# Tuning a helical minibinder against Roseateles OmpA

An arginine stands on a helix of the cell envelope biogenesis protein OmpA from Roseateles, offering a positive charge among leucines, alanines and polar side chains. Our 72-residue minibinder is modelled against this surface.

Target: MSRKDQPLFQMQGRKGLHLLALAGVLLLSACAQTPPSPQIKPEKYTAVQVKQFKALGFVETDEGWELNLNTNLLFEFDSDRLQSHHVASIQRVAQAMQASGIEAIRIEGHTDNVGSADYNLRLSQRRANAVAQTLVEAGMKSDQMLVKGFGSQKPIADNKSEIGRAQNRRVILIIPAA

Starting binder: ELTEEELEALDEAELIELYDEALQEYLDAVDALLKGDPKSQEKSEKAFARMQRYNELIVLKRKRRKRRRRRR

Folding the sequences together gives this model.
């Protein structure tokens, strides 16, 4: 009957006197510690997925993988209404993204600098929403999408040229960085 | 394969038709790649590049048409 269990185990706060010797040794080791390379940067995505993203036309950036949709072919002039022949094409892109394991995405709308900033903010939001709705109709989940219009706030090209303005008029799909 | 001069001579409707063809080739190549045909990667990338080029030309045609109407 061993009831002499004592609560001696309290706290192991008793480091004992022999711990002092160990501390001296550890100091020498700490001085030699140049951190090894933290080279292993784990990729959230597999090599197969990355290959599939590239095949879809995604380009790696600081924010993740970006696909730039050509807004001048997606929308009627000054409209948030997708042209009917492009709805089916976007739905097939959505199916390919799902087959590649893409579940969480960001959708950003952008304009050139022509017109008021408030108008452009609303137009870009409606355009991003139209693309998001088409992706949802193809089976993507709306609660895994972040949808935002930026109007003319984030130009990627010179607004003084028509080519630059055309490049700024875009909707971007973003696969988040790992 | 059309030269750049030949592409620049096409009208907007012809360029849109080429864009739609390249889009279909892109989607078909992506589907084949996802089914395990690795040779489709280059085909997908080339089709996507053609889509981008045709879109640029369409923008230029629309810009020229807009300038002609404003000249009067």
């Amino acid at each position: 009957m061993s009831r002499k269990d004592q609560p001696l185990f309290q706290m192991q706060g008793r480091k004992g006197l022999h711990l002092l010797a160990l501390a001296g040794v550890l100091l020498l080791s700490a001085c030699a510690q140049t951190p090894p390379s933290p080279q292993i940067k784990p990729e959230k995505y597999t090599a197969v997925q990355v290959k599939q993203f590239k095949a879809l036309g995604f380009v790696e950036t600081d924010e993740g993988w970006e696909l730039n949709l050509n807004t001048n072919l997606l929308f009627e002039f000054d409209s948030d209404r997708l042209q009917s022949h492009h709805v089916a094409s976007i739905q097939r892109v959505a199916q390919a993204m799902q087959a590649s394991g893409i579940e969480a995405i960001r959708i950003e709308g952008h304009t050139d600098n022509v017109g008021s900033a408030d108008y452009n903010l609303r137009l870009s939001q409606r355009r991003a929403n139209a693309v998001a709705q088409t992706l949802v109709e193809a089976g993507m989940k709306s609660d895994q999408m972040l949808v935002k219009g930026f109007g003319s706030q984030k130009p990627i090209a010179d607004n003084k040229s028509e080519i630059g303005r055309a490049q700024n008029r875009r909707v971007i799909l973003i696969i988040p960085a790992a | 394969e059309l030269t750049e001069e030949e592409l620049e001579a096409l009208d907007e409707a012809e360029l849109i038709e080429l864009y739609d063809e390249a889009l279909q080739e892109y989607l078909d190549a992506v589907d084949a790649l996802l089914k395990g045909d690795p040779k489709s990667q280059e085909k997908s990338e080339k089709a996507f590049a053609r889509m981008q080029r045709y879109n640029e030309l369409i923008v230029l045609k629309r810009k020229r048409r807009k300038r002609r109407r404003r000249r009067r």

That arginine is the target's R92, and the binder's second helix meets it with D28 and D31. The third helix runs past the target's A55 and L73 toward E162. Nothing here is measured: the structures are predicted, and each effect comes from comparing modelled interfaces. Every swap is in the binder, and each mutant is built on and compared with the best design so far.

1. Y19L is predicted to weaken binding. The tyrosine on the second helix rests against the target's L73 and H86, and with leucine the model cannot place the binder reliably. A broad aromatic ring may span those residues better than a shorter side chain. Tyrosine stays.

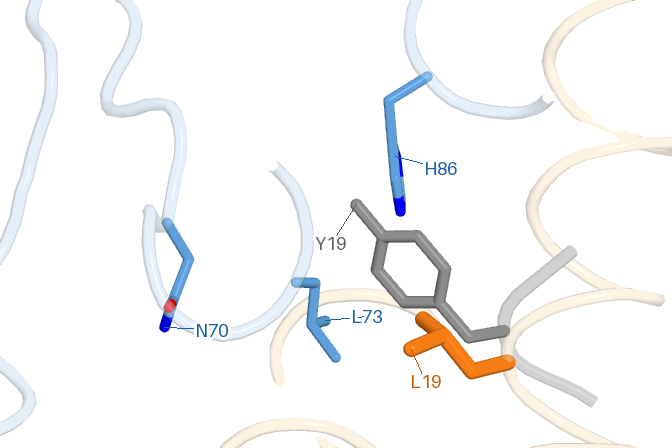
Y19L near the target's N70, L73 and H86, with the old side chain gray, the new one orange and target residues blue. Each close-up shows one of several predicted models, with close polar atoms joined by dashes; the discussion ignores those that don't recur across predictions.

2. I58V is predicted to be helpful and is carried forward. Isoleucine on the third helix presses against the target's L73, while valine, one carbon smaller, only grazes it. Less bulk may let the helix settle more comfortably, though the contacts alone don't explain the gain.

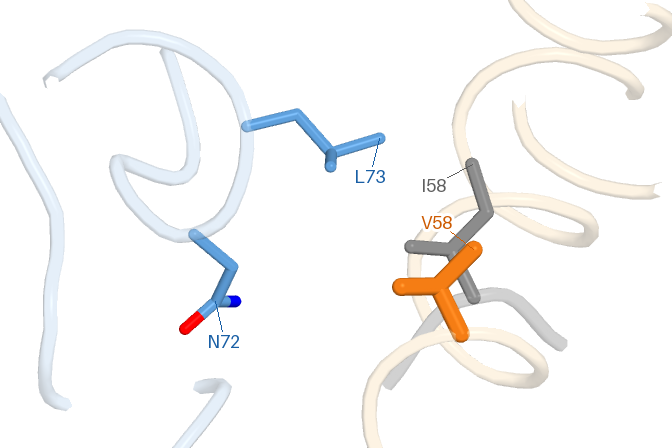
I58V beside the target's N72 and L73.

3. Q41E is predicted to be very harmful, so it is dropped. Glutamine on the third helix lies against the target's K51 and A55, but glutamate leaves the binder's position uncertain. An acid near a lysine looks attractive, yet it may be costly to shield from water, and it lacks glutamine's hydrogen bond donor.

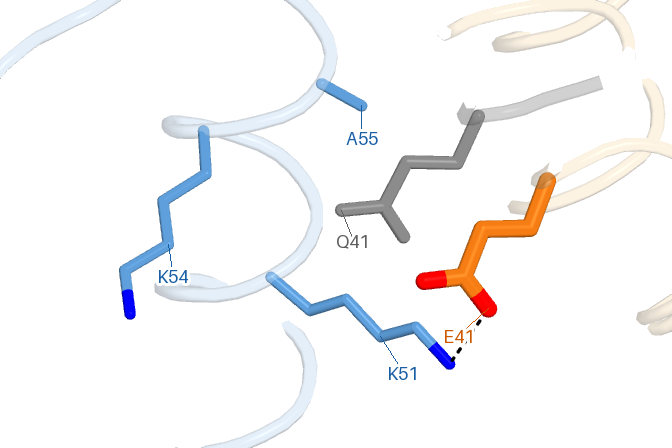
Q41E with the target's K51, K54 and A55.

4. With D20V, predicted binding weakens sharply, and the swap is rejected. The aspartate on the second helix only brushes the target's H85, and the mutant has no dependable docking arrangement. So light a contact hardly explains the loss. Valine may suit a polar edge poorly, and its branched shape is less than ideal in helices.

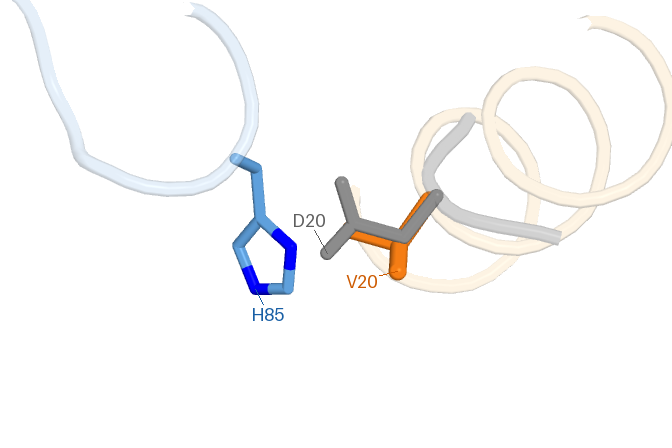
D20V near the target's H85.

5. N55D is predicted to strengthen binding greatly and joins the best design so far. Asparagine on the third helix simply leans on the target's L73. Aspartate nestles against the target's N70, N72 and L73, hydrogen bonding to N72 and the backbone of L73. A carboxylate is a strong acceptor, which probably suits this loop's NH groups. Elsewhere, the binder's I16 and L33 reach the target's L73 and Q52 respectively, and its E56 hydrogen bonds to the target's Q167.

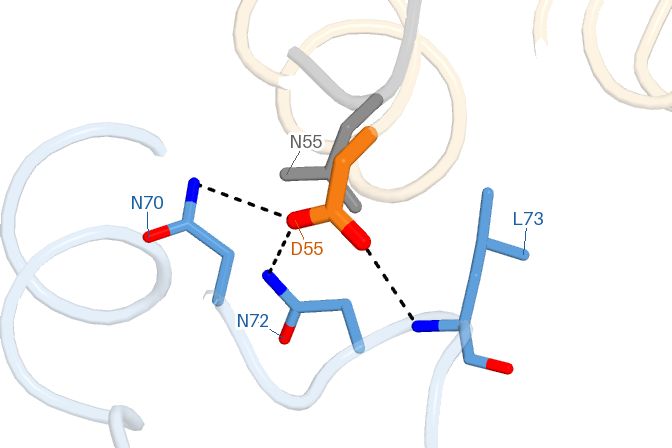
N55D at the target's N70, N72 and L73.

6. L33W is predicted to be harmful and is set aside. Leucine on the second helix touches the target's Q52, and tryptophan extends that contact to A55, L56 and A96. However, the binder's I16 and L23 lose the target's L73 and S89, and its L27 loses a backbone hydrogen bond with R92. The large ring may gain local contact by shifting the whole helix.

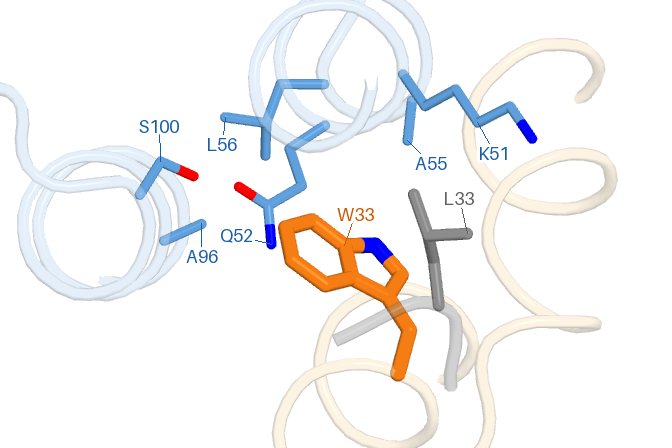
L33W among the target's K51, Q52, A55, L56, A96 and S100.

7. R72M makes no real difference to predicted binding and is not kept. Neither side chain at the binder's final position holds a lasting contact with the target, so the charge there seems to matter little.

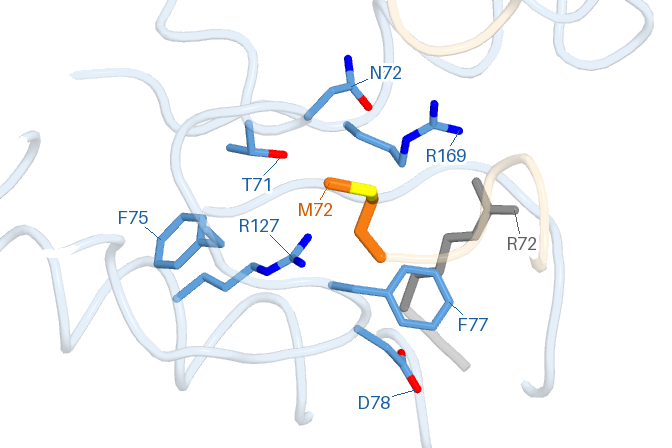
R72M, with the old binder overlaid on the new pose, near target residues including F77, D78 and R127.

8. E45G is predicted to weaken binding, and glutamate stays. It lies along the target's K54, a contact that glycine cannot maintain. The binder's Q41 shifts from the target's K51 to K54, and its S44 stops packing against the target's A55. Glycine's flexibility may also loosen this part of the third helix.

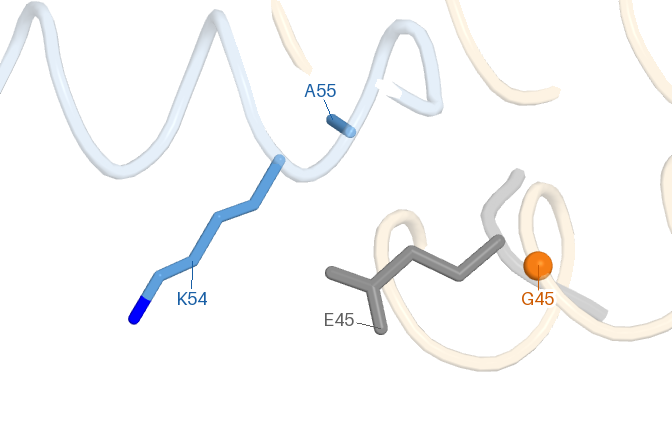
E45G beside the target's K54 and A55.

9. E45W, too, is predicted to be harmful and is discarded. Where glutamate rests on the target's K54, tryptophan only skims K54 and A55, and the binder's D28 loses its salt bridge to the target's R92. Together with the glycine result, this suggests that a long, flexible side chain fits best alongside the lysine.

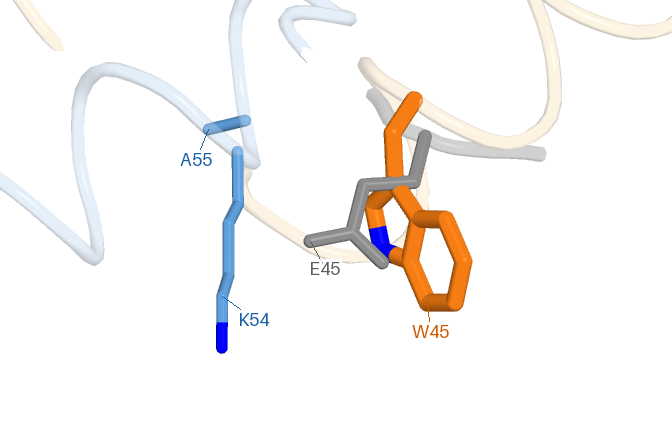
E45W beside the target's K54 and A55.

10. L33V is predicted to strengthen binding, giving a new best design so far. Valine keeps leucine's contact with the target's Q52 and adds A55. Tryptophan also reaches A55, so valine's likely advantage is that it does so without disturbing contacts elsewhere.

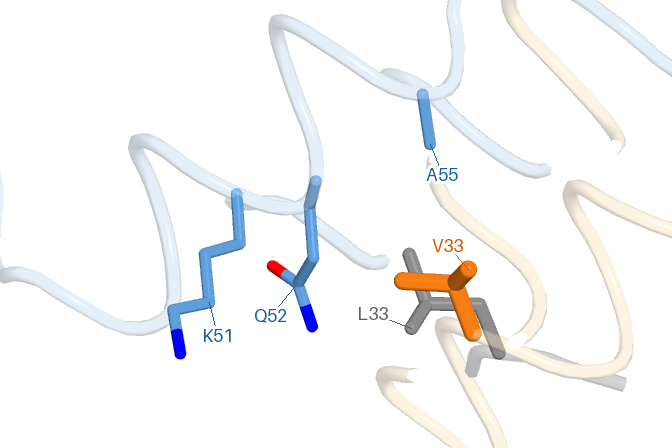
L33V with the target's K51, Q52 and A55.

11. Y26W is predicted to be harmless, with no clear gain, so tyrosine remains for now. Both rings, on the second helix, cover the target's L56 and V93 and hydrogen bond to the backbone of L56. Tryptophan adds a bond to the backbone of the target's A55, but the binder's V33 and D55 lose packing against the target's Q52 and L73. Gains and losses may cancel.

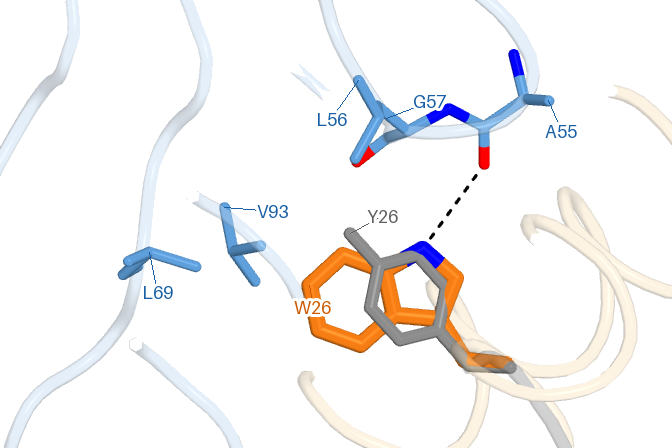
Y26W among the target's A55, L56, G57, L69 and V93.

12. Predicted binding weakens with D55P, which is rejected. Proline still touches the target's L73 but gives up all of aspartate's hydrogen bonds to the N72 and L73 loop. The salt bridge from the binder's D28 to the target's R92 also disappears. Proline has no polar side chain to offer and may strain the helix.

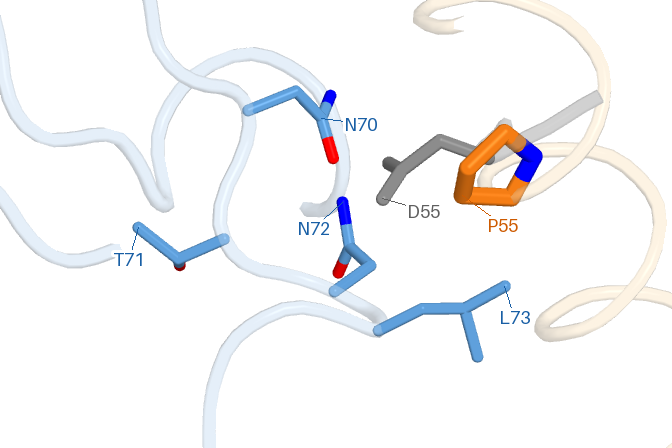
D55P at the target's N70, T71, N72 and L73.

13. K63H leaves predicted binding about level and is not adopted. Lysine, late in the third helix, forms a salt bridge with the target's E162 but also sits near the positive R165. Histidine stays against E162, shedding both the attraction and the repulsion, which plausibly offset each other.

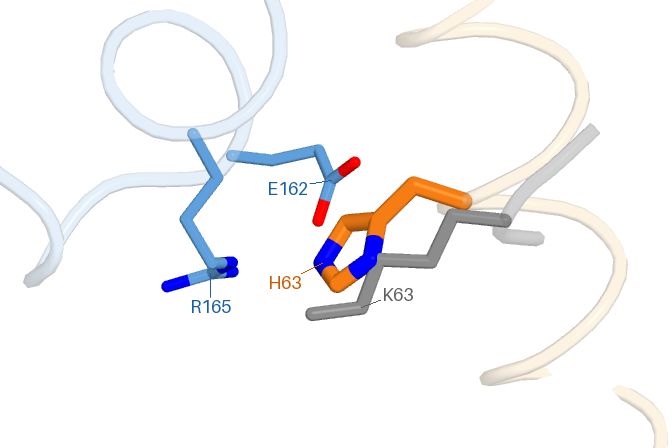
K63H near the target's E162 and R165.

14. D20N is predicted to be harmless but no improvement, so aspartate stays. It lightly touches the target's H85 and H86, whereas asparagine hydrogen bonds to H85. Set beside the valine result, this suggests that polarity or shape matters here more than charge.

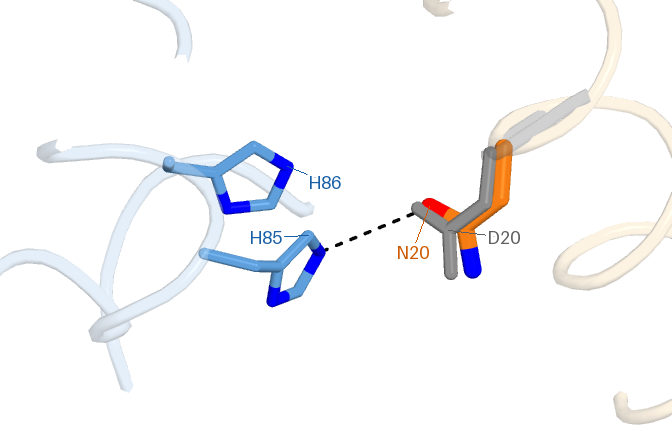
D20N beside the target's H85 and H86.

15. L60I has little effect on predicted binding, and leucine is retained. Either side chain on the third helix sits against the target's E162 and I163, so this patch appears indifferent to where the chain branches.

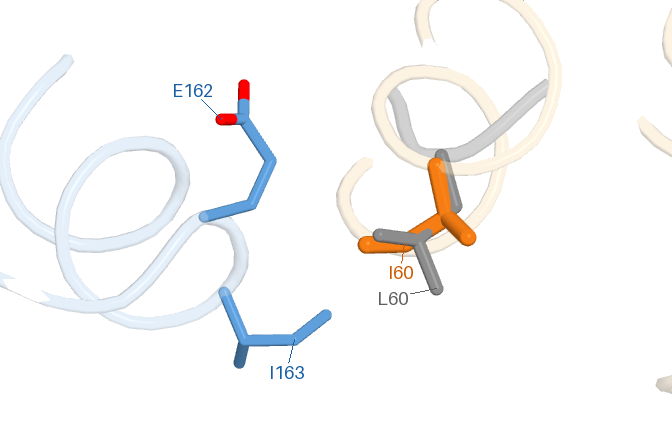
L60I against the target's E162 and I163.

16. R70M is predicted to be neutral and is left out. Near the end of the binder's third helix, neither arginine nor methionine engages the target consistently, so there is little at the interface to change.

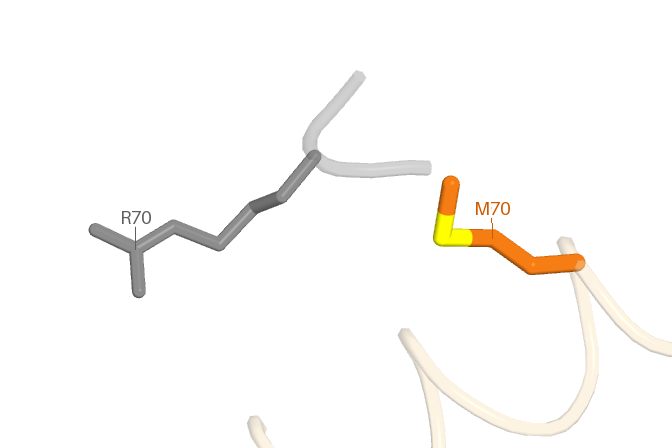
R70M, with the old binder overlaid on the new pose and no target residue close enough to draw.

17. R70W is likewise predicted to be harmless, without earning a place. Unlike arginine, tryptophan just reaches the target's F77 and D78, while the binder's K63 loses its salt bridge to the target's E162. A glancing aromatic contact seems to add little.

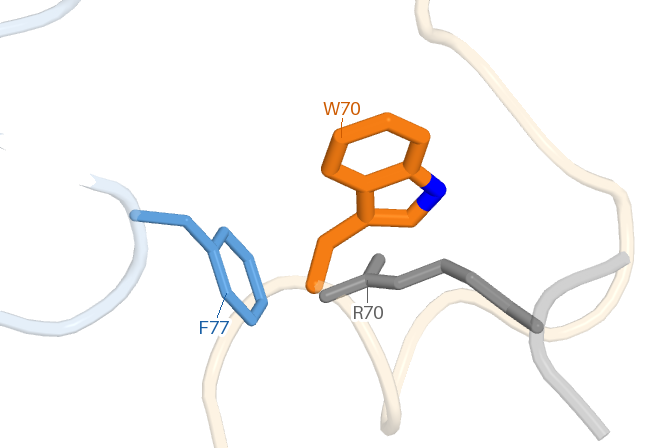
R70W near the target's F77, with the old binder overlaid on the new pose.

18. L23I+Y26W+E45M is predicted to strengthen binding, and all three swaps are kept. On the second helix, L23 packs against the target's S89, whereas I23 only brushes H86 and S89. W26 again adds a hydrogen bond to the target's A55 backbone, and M45 lies along the target's K54 as glutamate does. The binder's Q24 gains a hydrogen bond to the target's R92, while its K63 loses the salt bridge to E162. Y26W alone is neutral and the other swaps are untested singly, so none can take the credit.

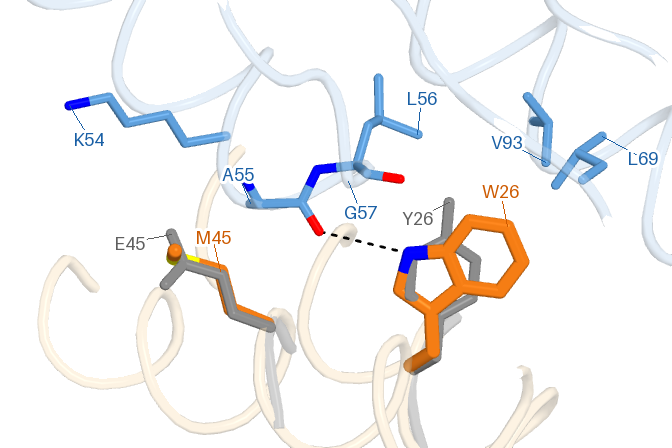
Y26W and E45M with the target's K54, A55, L56, G57, L69 and V93.

The best design overall carries L23I+Y26W+L33V+E45M+N55D+I58V. Its interface is confidently modelled, and it is predicted to bind far better than the starting binder.

Final binder: ELTEEELEALDEAELIELYDEAIQEWLDAVDAVLKGDPKSQEKSMKAFARMQRYDELVVLKRKRRKRRRRRR

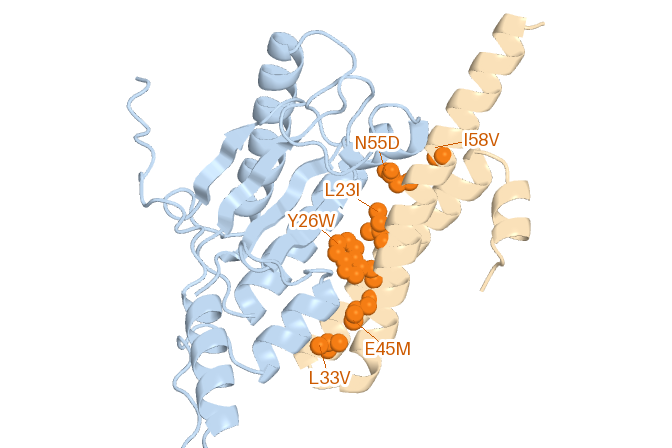
The final complex, with the target pale blue, the binder pale orange and side chains that differ from the start as orange spheres.

So what does this target want? Above all, the predictions favor aspartate at binder position 55, hydrogen bonding to the target's N70 to L73 loop. They favor compact valines at binder positions 33 and 58, tyrosine at 19, glutamine at 41 and a small polar residue at 20. Position 26 accepts tyrosine or tryptophan, each a ring with a hydrogen bond donor, and 45 seems to prefer a long, flexible chain.

The final model also pairs the binder's D28 and D31 with the target's R92, and sets the binder's L27, V30, L34, F48 and V59 against the target, though none of these is varied. Binder positions 60, 63, 70 and 72 tolerate the swaps tried.

The predictions argue against leucine at binder position 19, valine at 20, glutamate at 41, tryptophan at 33 or 45, glycine at 45 and proline at 55. They favor side chains that fit their own spot while leaving the rest of the interface seated.